Mutating an antibody against a halobacterial output domain

The target is a halobacterial output domain-containing protein from Halobacteria, or possibly one domain of it. Its sequence: MERELQPSVAVVEAVARAEGTDPMALDPSLYRAIDPDALDRLVESADEELTVEFTFAGYTVRVDGFGDVTLSPSDRTSGSSNQPKRSCNGVR

The site is rich in acidic residues and spans the N-terminal segment, parts of the helices, and neighboring strands and loops.

The binder is an antibody Fv, starting from: VH: EVQLQQSGPELEKPGASVKISCMASGYTFTNHFMNWVKQSNGKSLEWIGNILIKKDLTRYNQKFKDKATLTVDKSSSTAYMQLKSLTSEDSAVYYCARRRASEGYSNALDYWGQGTSVTVSS VL: DIVMTQSPATLSVTPGDRVSLSCRASQSIYRNLHWYQQKSHESPRLLIKYNYPVGIPSRFSGSGSGSDFTLSINSVEPEDVGVYYCQNGHGGLPTFGSGTKLEIK

This is the structural model for those sequences.
Amino acid sequence: MERELQPSVAVVEAVARAEGTDPMALDPSLYRAIDPDALDRLVESADEELTVEFTFAGYTVRVDGFGDVTLSPSDRTSGSSNQPKRSCNGVR
Amino acid sequence: EVQLQQSGPELEKPGASVKISCMASGYTFTNHFMNWVKQSNGKSLEWIGNILIKKDLTRYNQKFKDKATLTVDKSSSTAYMQLKSLTSEDSAVYYCARRRASEGYSNALDYWGQGTSVTVSS
Amino acid sequence: DIVMTQSPATLSVTPGDRVSLSCRASQSIYRNLHWYQQKSHESPRLLIKYNYPVGIPSRFSGSGSGSDFTLSINSVEPEDVGVYYCQNGHGGLPTFGSGTKLEIK
Repeated sequence: MERELQPSVAVVEAVARAEGTDPMALDPSLYRAIDPDALDRLVESADEELTVEFTFAGYTVRVDGFGDVTLSPSDRTSGSSNQPKRSCNGVR
Repeated sequence: EVQLQQSGPELEKPGASVKISCMASGYTFTNHFMNWVKQSNGKSLEWIGNILIKKDLTRYNQKFKDKATLTVDKSSSTAYMQLKSLTSEDSAVYYCARRRASEGYSNALDYWGQGTSVTVSS
Repeated sequence: DIVMTQSPATLSVTPGDRVSLSCRASQSIYRNLHWYQQKSHESPRLLIKYNYPVGIPSRFSGSGSGSDFTLSINSVEPEDVGVYYCQNGHGGLPTFGSGTKLEIK
């Protein structure tokens, strides 16, 4: 029997795929960006016109009524124009 | 074993309509997407649209929104695609293909029907 | 729409050759790329999902991220003849490359 996917899980997996990391290792957690249970309930009840958009882990995340997740770069972090690539002892 | 069995070949005249069926077995039909793909000239693949069967929600490629209509019969585990106002440009092989709604947001088409050839005489 | 560009259009090889098939997206699709194999007179078959093989011979592998992806076959066999398609899996609107035909010379 195949498990149903919850949109909140799909968001975490989409970001983990984009980062090339394990979903269980993803930091920060989704809770910091949006209530996962609320997202799941909202999408479950939606028709095709729903769109939910929020920022998570450096991405603009879009979830629609089909439960499809789309990522695009967030301007807050990826906008490092005019700055050289760092190699210093920073935290992520 | 997942199987998608499509209806047989169609030969039609311009202006007619055709309805292709895709009967699913070996999995819970209502828990997934059914997709439809057009293959022209034995090579070009174009996504036509899909239906999220549980919610009866359809999405179409804009190119096909006025050409194709996607429906399902949950009781018979059968998906349908109707093509209307046929022209020679609609001559192609049409596939149904499953997309799993589980394991994240995968858009992979993991099982395909055998294809239905549609030929529109000029 | 995300345009997927495959090259070469046709690849003629000798059994045992190592080959690479290229797929490029018109914008970043991160790691959301799938590969299909279509043999003559058959429907397409999912070969690789997210660069991971799906129950296929180990000689096939996928790699790449962002907009540049590669399907590799480390020792081509005669049964590998067919057309290989890449598919953008990002977002809700799948798009396919035009295919690379693999044939034995």

H: and L: mark the antibody's heavy and light chains, each numbered sequentially, and unprefixed residues belong to the target. All structures and binding changes are computed rather than measured, reflecting how a model judges each variant's interface. Each round mutates the running best, initially the starting design.

Round 1. H:K55 hydrogen-bonds to the backbone of V43, A46 and G65. What does H:K55→L do? Prediction: It is expected to hurt badly and is dropped. The antibody can no longer be placed confidently. Leucine's side chain cannot donate hydrogen bonds, so an anchor to the target backbone is probably lost.

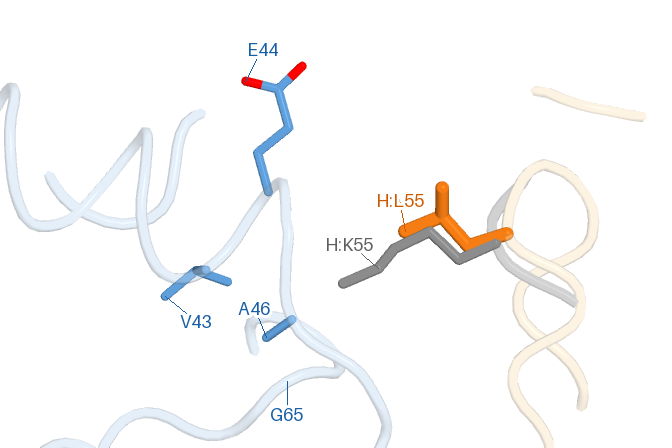
H:K55→L overlaid on the earlier pose, with the old side chain gray, the new one orange, and target residues V43, E44, A46 and G65 blue. Throughout, dashed lines are the polar contacts of just the one model drawn; a bond that most other predictions lack is treated as absent in the text.

Round 2. How does H:L52→F fare, given that the leucine rests against F66? Prediction: The mutation is expected to hurt, so leucine stays. The new ring only grazes F66, suggesting that shape matters here as well as hydrophobicity.

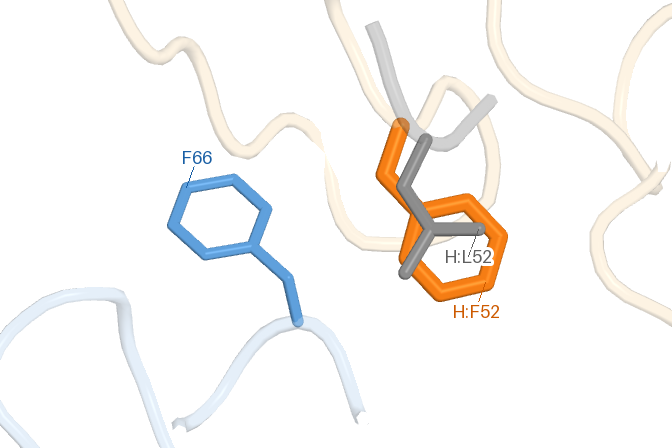
H:L52→F beside F66.

Round 3. H:L57 lies against D47, E48 and F66. What follows from H:L57→D? Prediction: Aspartate is expected to hurt greatly and is discarded. No reliable arrangement of the complex emerges, plausibly because the added negative charge repels D47 and E48.

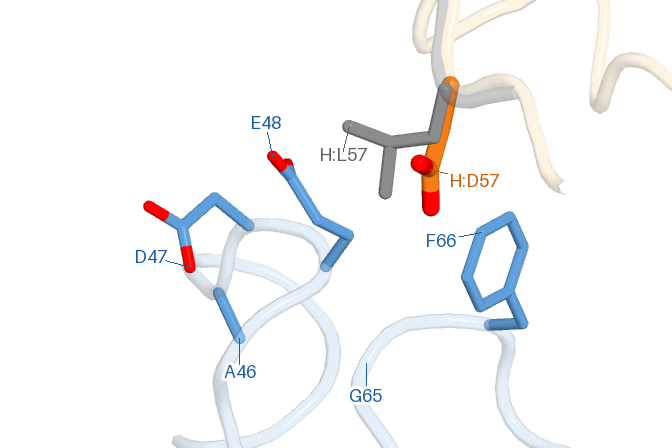
H:L57→D overlaid on the earlier pose, near D47, E48 and F66.

Round 4. What about H:F33→V + H:E103→R + L:G92→R? H:F33 contacts F66, H:E103 has no steady partner, and L:G92 brushes D68. Prediction: Together they are expected to hurt severely, and none is kept. The binding geometry becomes uncertain. Losing the ring against F66 may contribute, but the three effects cannot be separated.

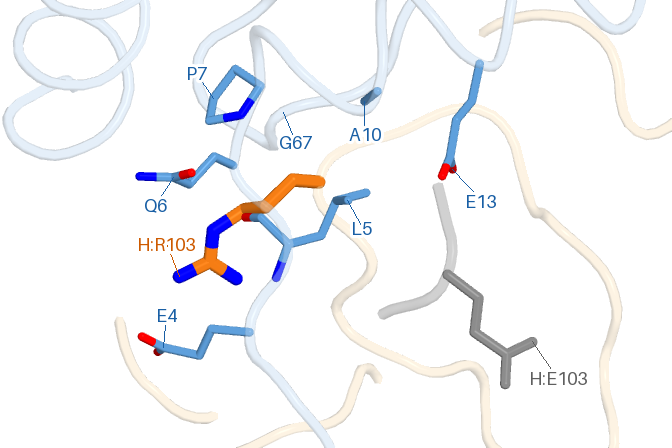
H:E103→R overlaid on the earlier pose, near E4, L5, A10 and E13.

Round 5. L:Y30 sits against A18, Y59 and L71. What is the effect of L:Y30→D? Prediction: It is expected to hurt, and tyrosine remains. Aspartate finds no lasting contact, and L:H90 loses its hydrogen bond to the L71 backbone. A short, charged side chain probably suits this largely nonpolar patch poorly.

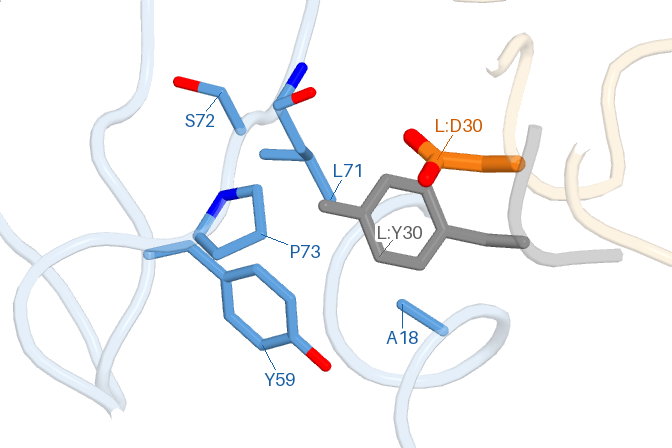
L:Y30→D with A18, Y59 and L71.

Round 6. H:L57 touches D47, E48 and F66, H:R98 forms a salt bridge with E2, and H:Y105 meets A14 and V69. How does H:L57→N + H:R98→H + H:Y105→W compare? Prediction: Expected binding is about unchanged, and the running best stands. Asparagine retains E48 and F66, while tryptophan lies along A10, E13, A14 and R17. E2 loses both the salt bridge and its hydrogen bond from H:H32, and H:K55 trades the backbone of G65 for that of E44. Broader helix packing may offset the losses at E2.

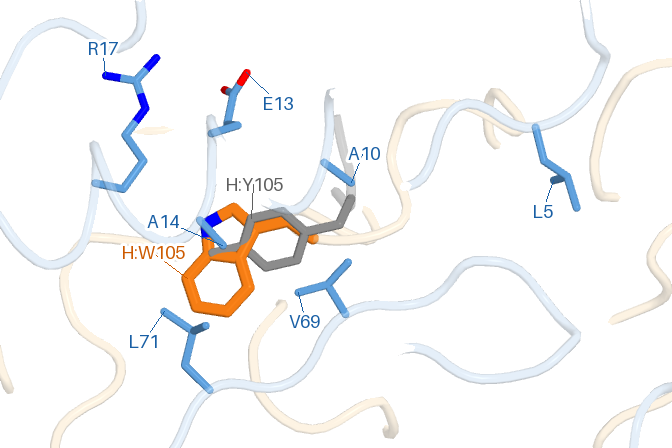
H:Y105→W with A10, E13, A14, R17 and V69.

Round 7. What comes of H:T58→A + H:R59→K + H:R98→F? H:T58 skims F66, H:R59 contacts F66 and forms salt bridges with D64 and D68, and H:R98 pairs with E2. Prediction: This set is expected to hurt greatly and is left behind. The model finds no convincing placement. Lysine keeps the charge but may not span two carboxylates as arginine does, although the other mutations could also be responsible.

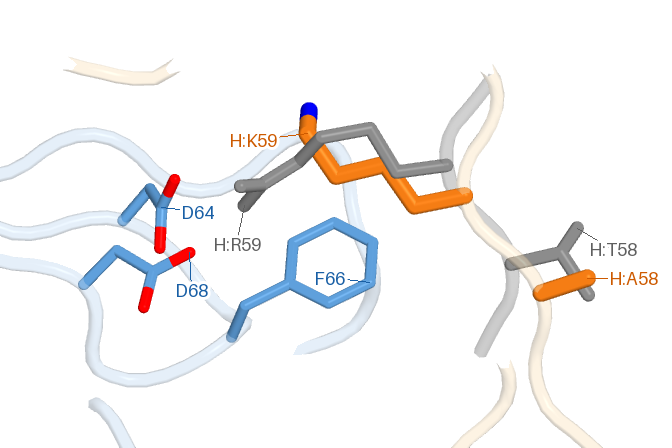
H:T58→A + H:R59→K overlaid on the earlier pose, with D64, F66 and D68.

Round 8. L:L93 makes no steady contact with the target. What does L:L93→R do? Prediction: It is expected to help, and the variant becomes the running best. Arginine has no steady partner either, so contacts do not explain the gain. Longer-range attraction to the acidic target is one possibility.

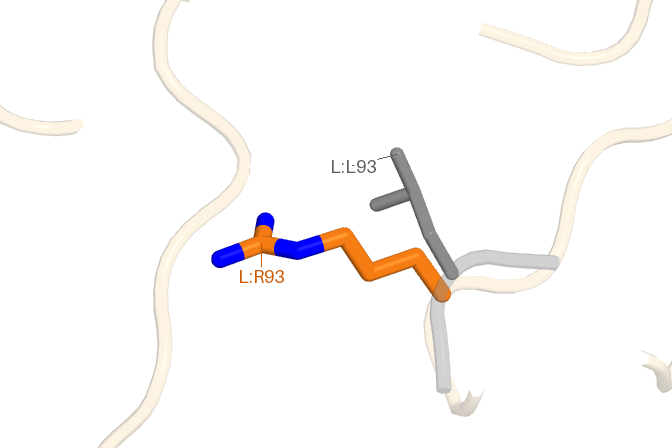
L:L93→R, with no target residue close enough to draw.

Round 9. H:N31 lightly touches E2. How does H:N31→G fare? Prediction: It is expected neither to help nor to hurt, and is not adopted. Glycine loses that marginal contact, which apparently contributes little.

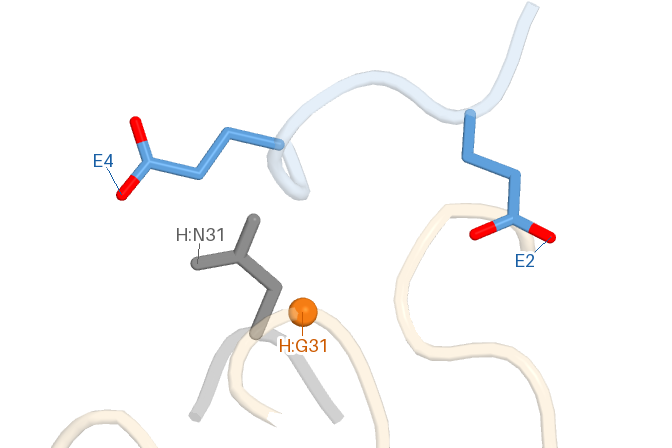
H:N31→G near E2 and E4.

Round 10. What happens with H:N31→E + H:L57→N + H:R59→L? H:N31 grazes E2, H:L57 meets D47, E48 and F66, and H:R59 bridges D64 and D68 while touching F66. Prediction: The combination is expected to hurt badly and is dropped. The modelled complex is unreliable. Since H:L57→N is tolerated in round 6, suspicion falls on the lost salt bridges and the new negative charge near E2.

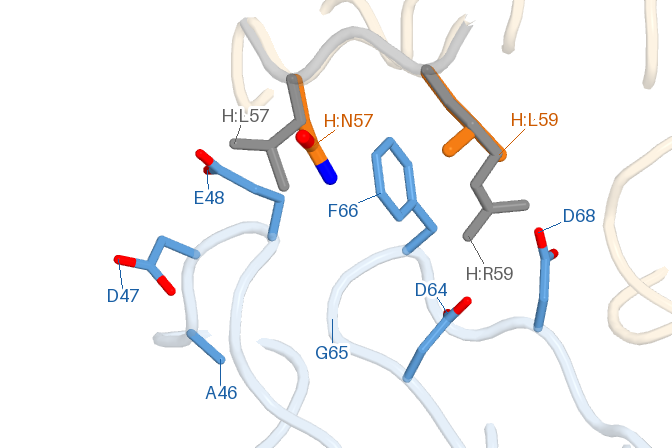
H:L57→N + H:R59→L overlaid on the earlier pose, with D47, E48, D64, F66 and D68.

Round 11. L:Y30→F removes the hydroxyl from the ring touching A18, Y59 and L71. What is the result? Prediction: Little change is expected, and the running best keeps tyrosine. Phenylalanine holds A18 and Y59, though not L71. Taken with round 5, this suggests that the ring matters more than its hydroxyl.

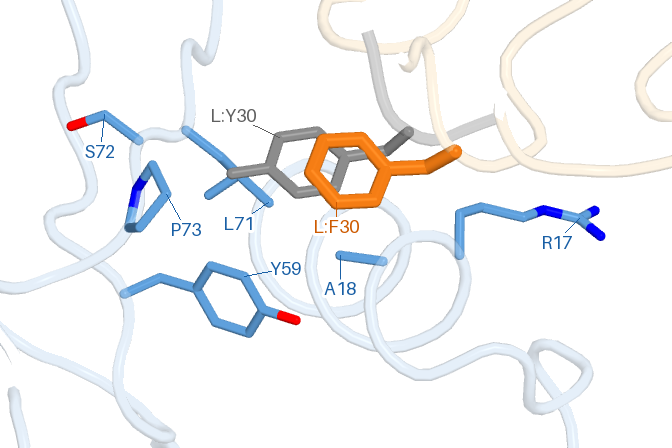
L:Y30→F with A18, Y59 and L71.

Round 12. H:D56 and H:R100 lack steady target contacts, while L:H90 touches T70 and L71 and hydrogen-bonds to the L71 backbone. How does H:D56→G + H:R100→I + L:H90→N compare? Prediction: The trio is expected to help and joins the running best. Asparagine keeps T70 and the backbone bond, isoleucine brushes E4, and glycine has no partner. Elsewhere, H:F33 gains contact with E4, H:A101 meets R3, and H:K55 bonds to the E44 backbone, while H:Y105 leaves A14. Removing an acid beside H:K55 or resettling the loops may be the reason, but no mutation is tested alone.

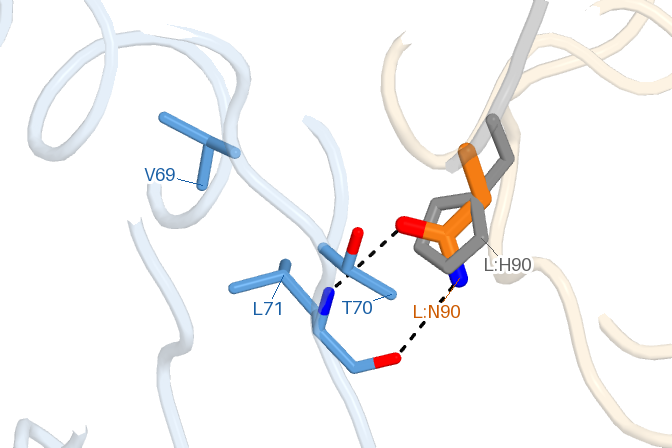
L:H90→N with V69, T70 and L71.

Round 13. What follows from H:R59→K + H:A101→D + L:N90→F? H:R59 engages D64, D68 and F66, H:A101 touches E2 and pairs backbones with R3, and L:N90 holds T70 and the L71 backbone. Prediction: These are expected to hurt severely, and none carries forward. No trustworthy binding mode remains. H:R59→K is again a suspect, but aspartate also puts negative charge near E2, and phenylalanine's side chain cannot make asparagine's hydrogen bonds.

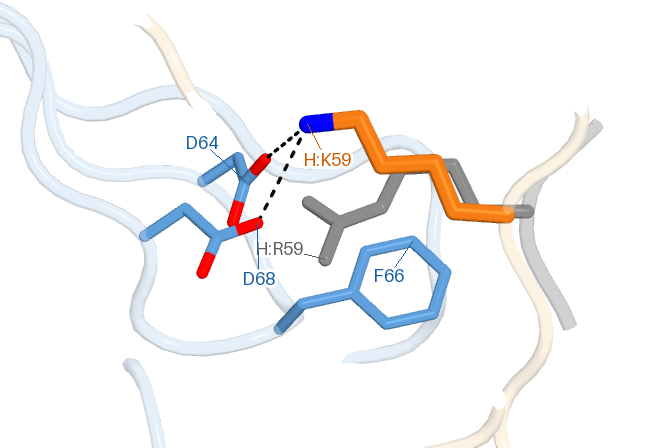
H:R59→K with D64, F66 and D68.

Round 14. H:L52 rests on F66, H:G104 skims L5 and E13, and L:Y50 lies against R17 and hydrogen-bonds to it. What does H:L52→F + H:G104→S + L:Y50→M do? Prediction: It is expected to hurt greatly, leaving the running best as it is. Phenylalanine meets E4 instead of F66, serine contacts L5, and methionine touches R17 without the hydrogen bond. H:E103 gains a salt bridge with R17. H:Y105 regains A14 but loses A10 and its bonds to E13 and D68. A shifted heavy-chain CDR3 loop may compound the cost of H:L52→F seen in round 2.

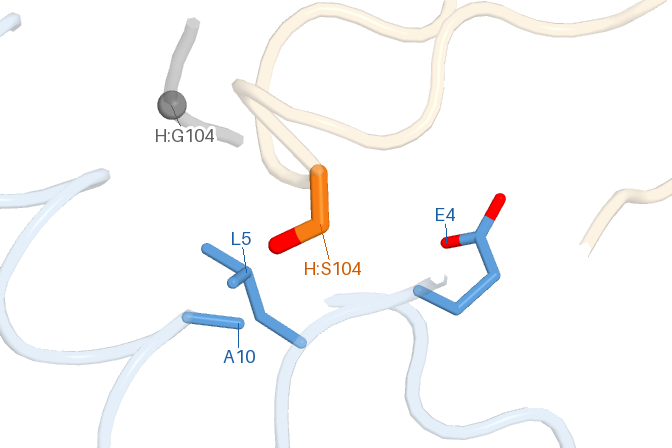
H:G104→S near E4, L5 and A10, with the old binder overlaid on the new pose.

Round 15. How does H:S106→G + L:R31→G + L:N90→H fare? H:S106 has no steady partner, L:R31 bonds to the backbone of R17 and A18, and L:N90 holds T70 and the L71 backbone. Prediction: Binding is expected to stay about level, so the set is not kept. H:G106 remains out of contact, L:G31 only grazes R17, and histidine keeps asparagine's contacts while adding packing against L71. H:Y105 loses its bonds to E13 and D68, L:G91 loses its backbone bond with V69, and H:D110 approaches the like-charged E2. The contacts do not readily explain why these losses cost so little.

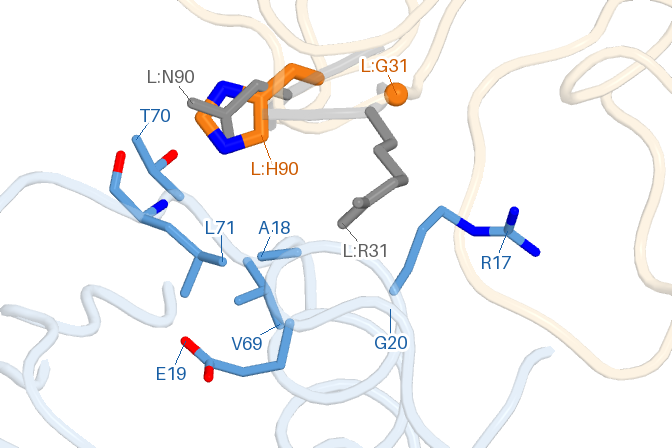
L:R31→G + L:N90→H with R17, A18, T70 and L71.

The overall best is the round 12 design, carrying H:D56→G + H:R100→I + L:H90→N + L:L93→R. It is predicted to bind far better than the start, with a confidently modelled interface. Its sequence: VH: EVQLQQSGPELEKPGASVKISCMASGYTFTNHFMNWVKQSNGKSLEWIGNILIKKGLTRYNQKFKDKATLTVDKSSSTAYMQLKSLTSEDSAVYYCARRIASEGYSNALDYWGQGTSVTVSS VL: DIVMTQSPATLSVTPGDRVSLSCRASQSIYRNLHWYQQKSHESPRLLIKYNYPVGIPSRFSGSGSGSDFTLSINSVEPEDVGVYYCQNGNGGRPTFGSGTKLEIK

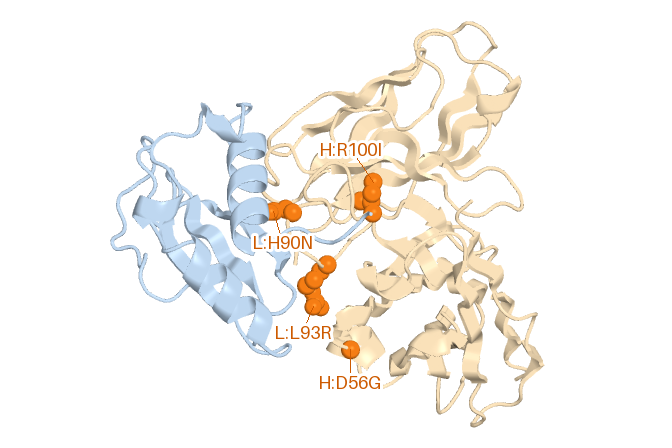
The final complex, with the target pale blue, the binder pale orange, and side chains that differ from the start as orange spheres.

For this target, the predictions favor positive side chains facing acids and exposed backbone: lysine at H:55 for the backbone of V43, E44 and A46, and arginine at H:59 for D64 and D68, although H:59 is only mutated alongside other positions. H:R98 and H:R99 add salt bridges to E2, E4 and D68, and arginine at L:93 is favored without steady contact.

Around F66, the predictions favor the hydrophobic group of H:F33, H:L52 and H:L57, and against A18 and Y59, an aromatic ring at L:30. H:A101 pairs with the R3 backbone, a large aromatic at H:105 meets the helix around A10, and asparagine or histidine at L:90 bonds to the L71 backbone. They disfavor aspartate at H:57 or L:30, leucine at H:55, phenylalanine at H:52, and combinations that replace H:R59, even with lysine.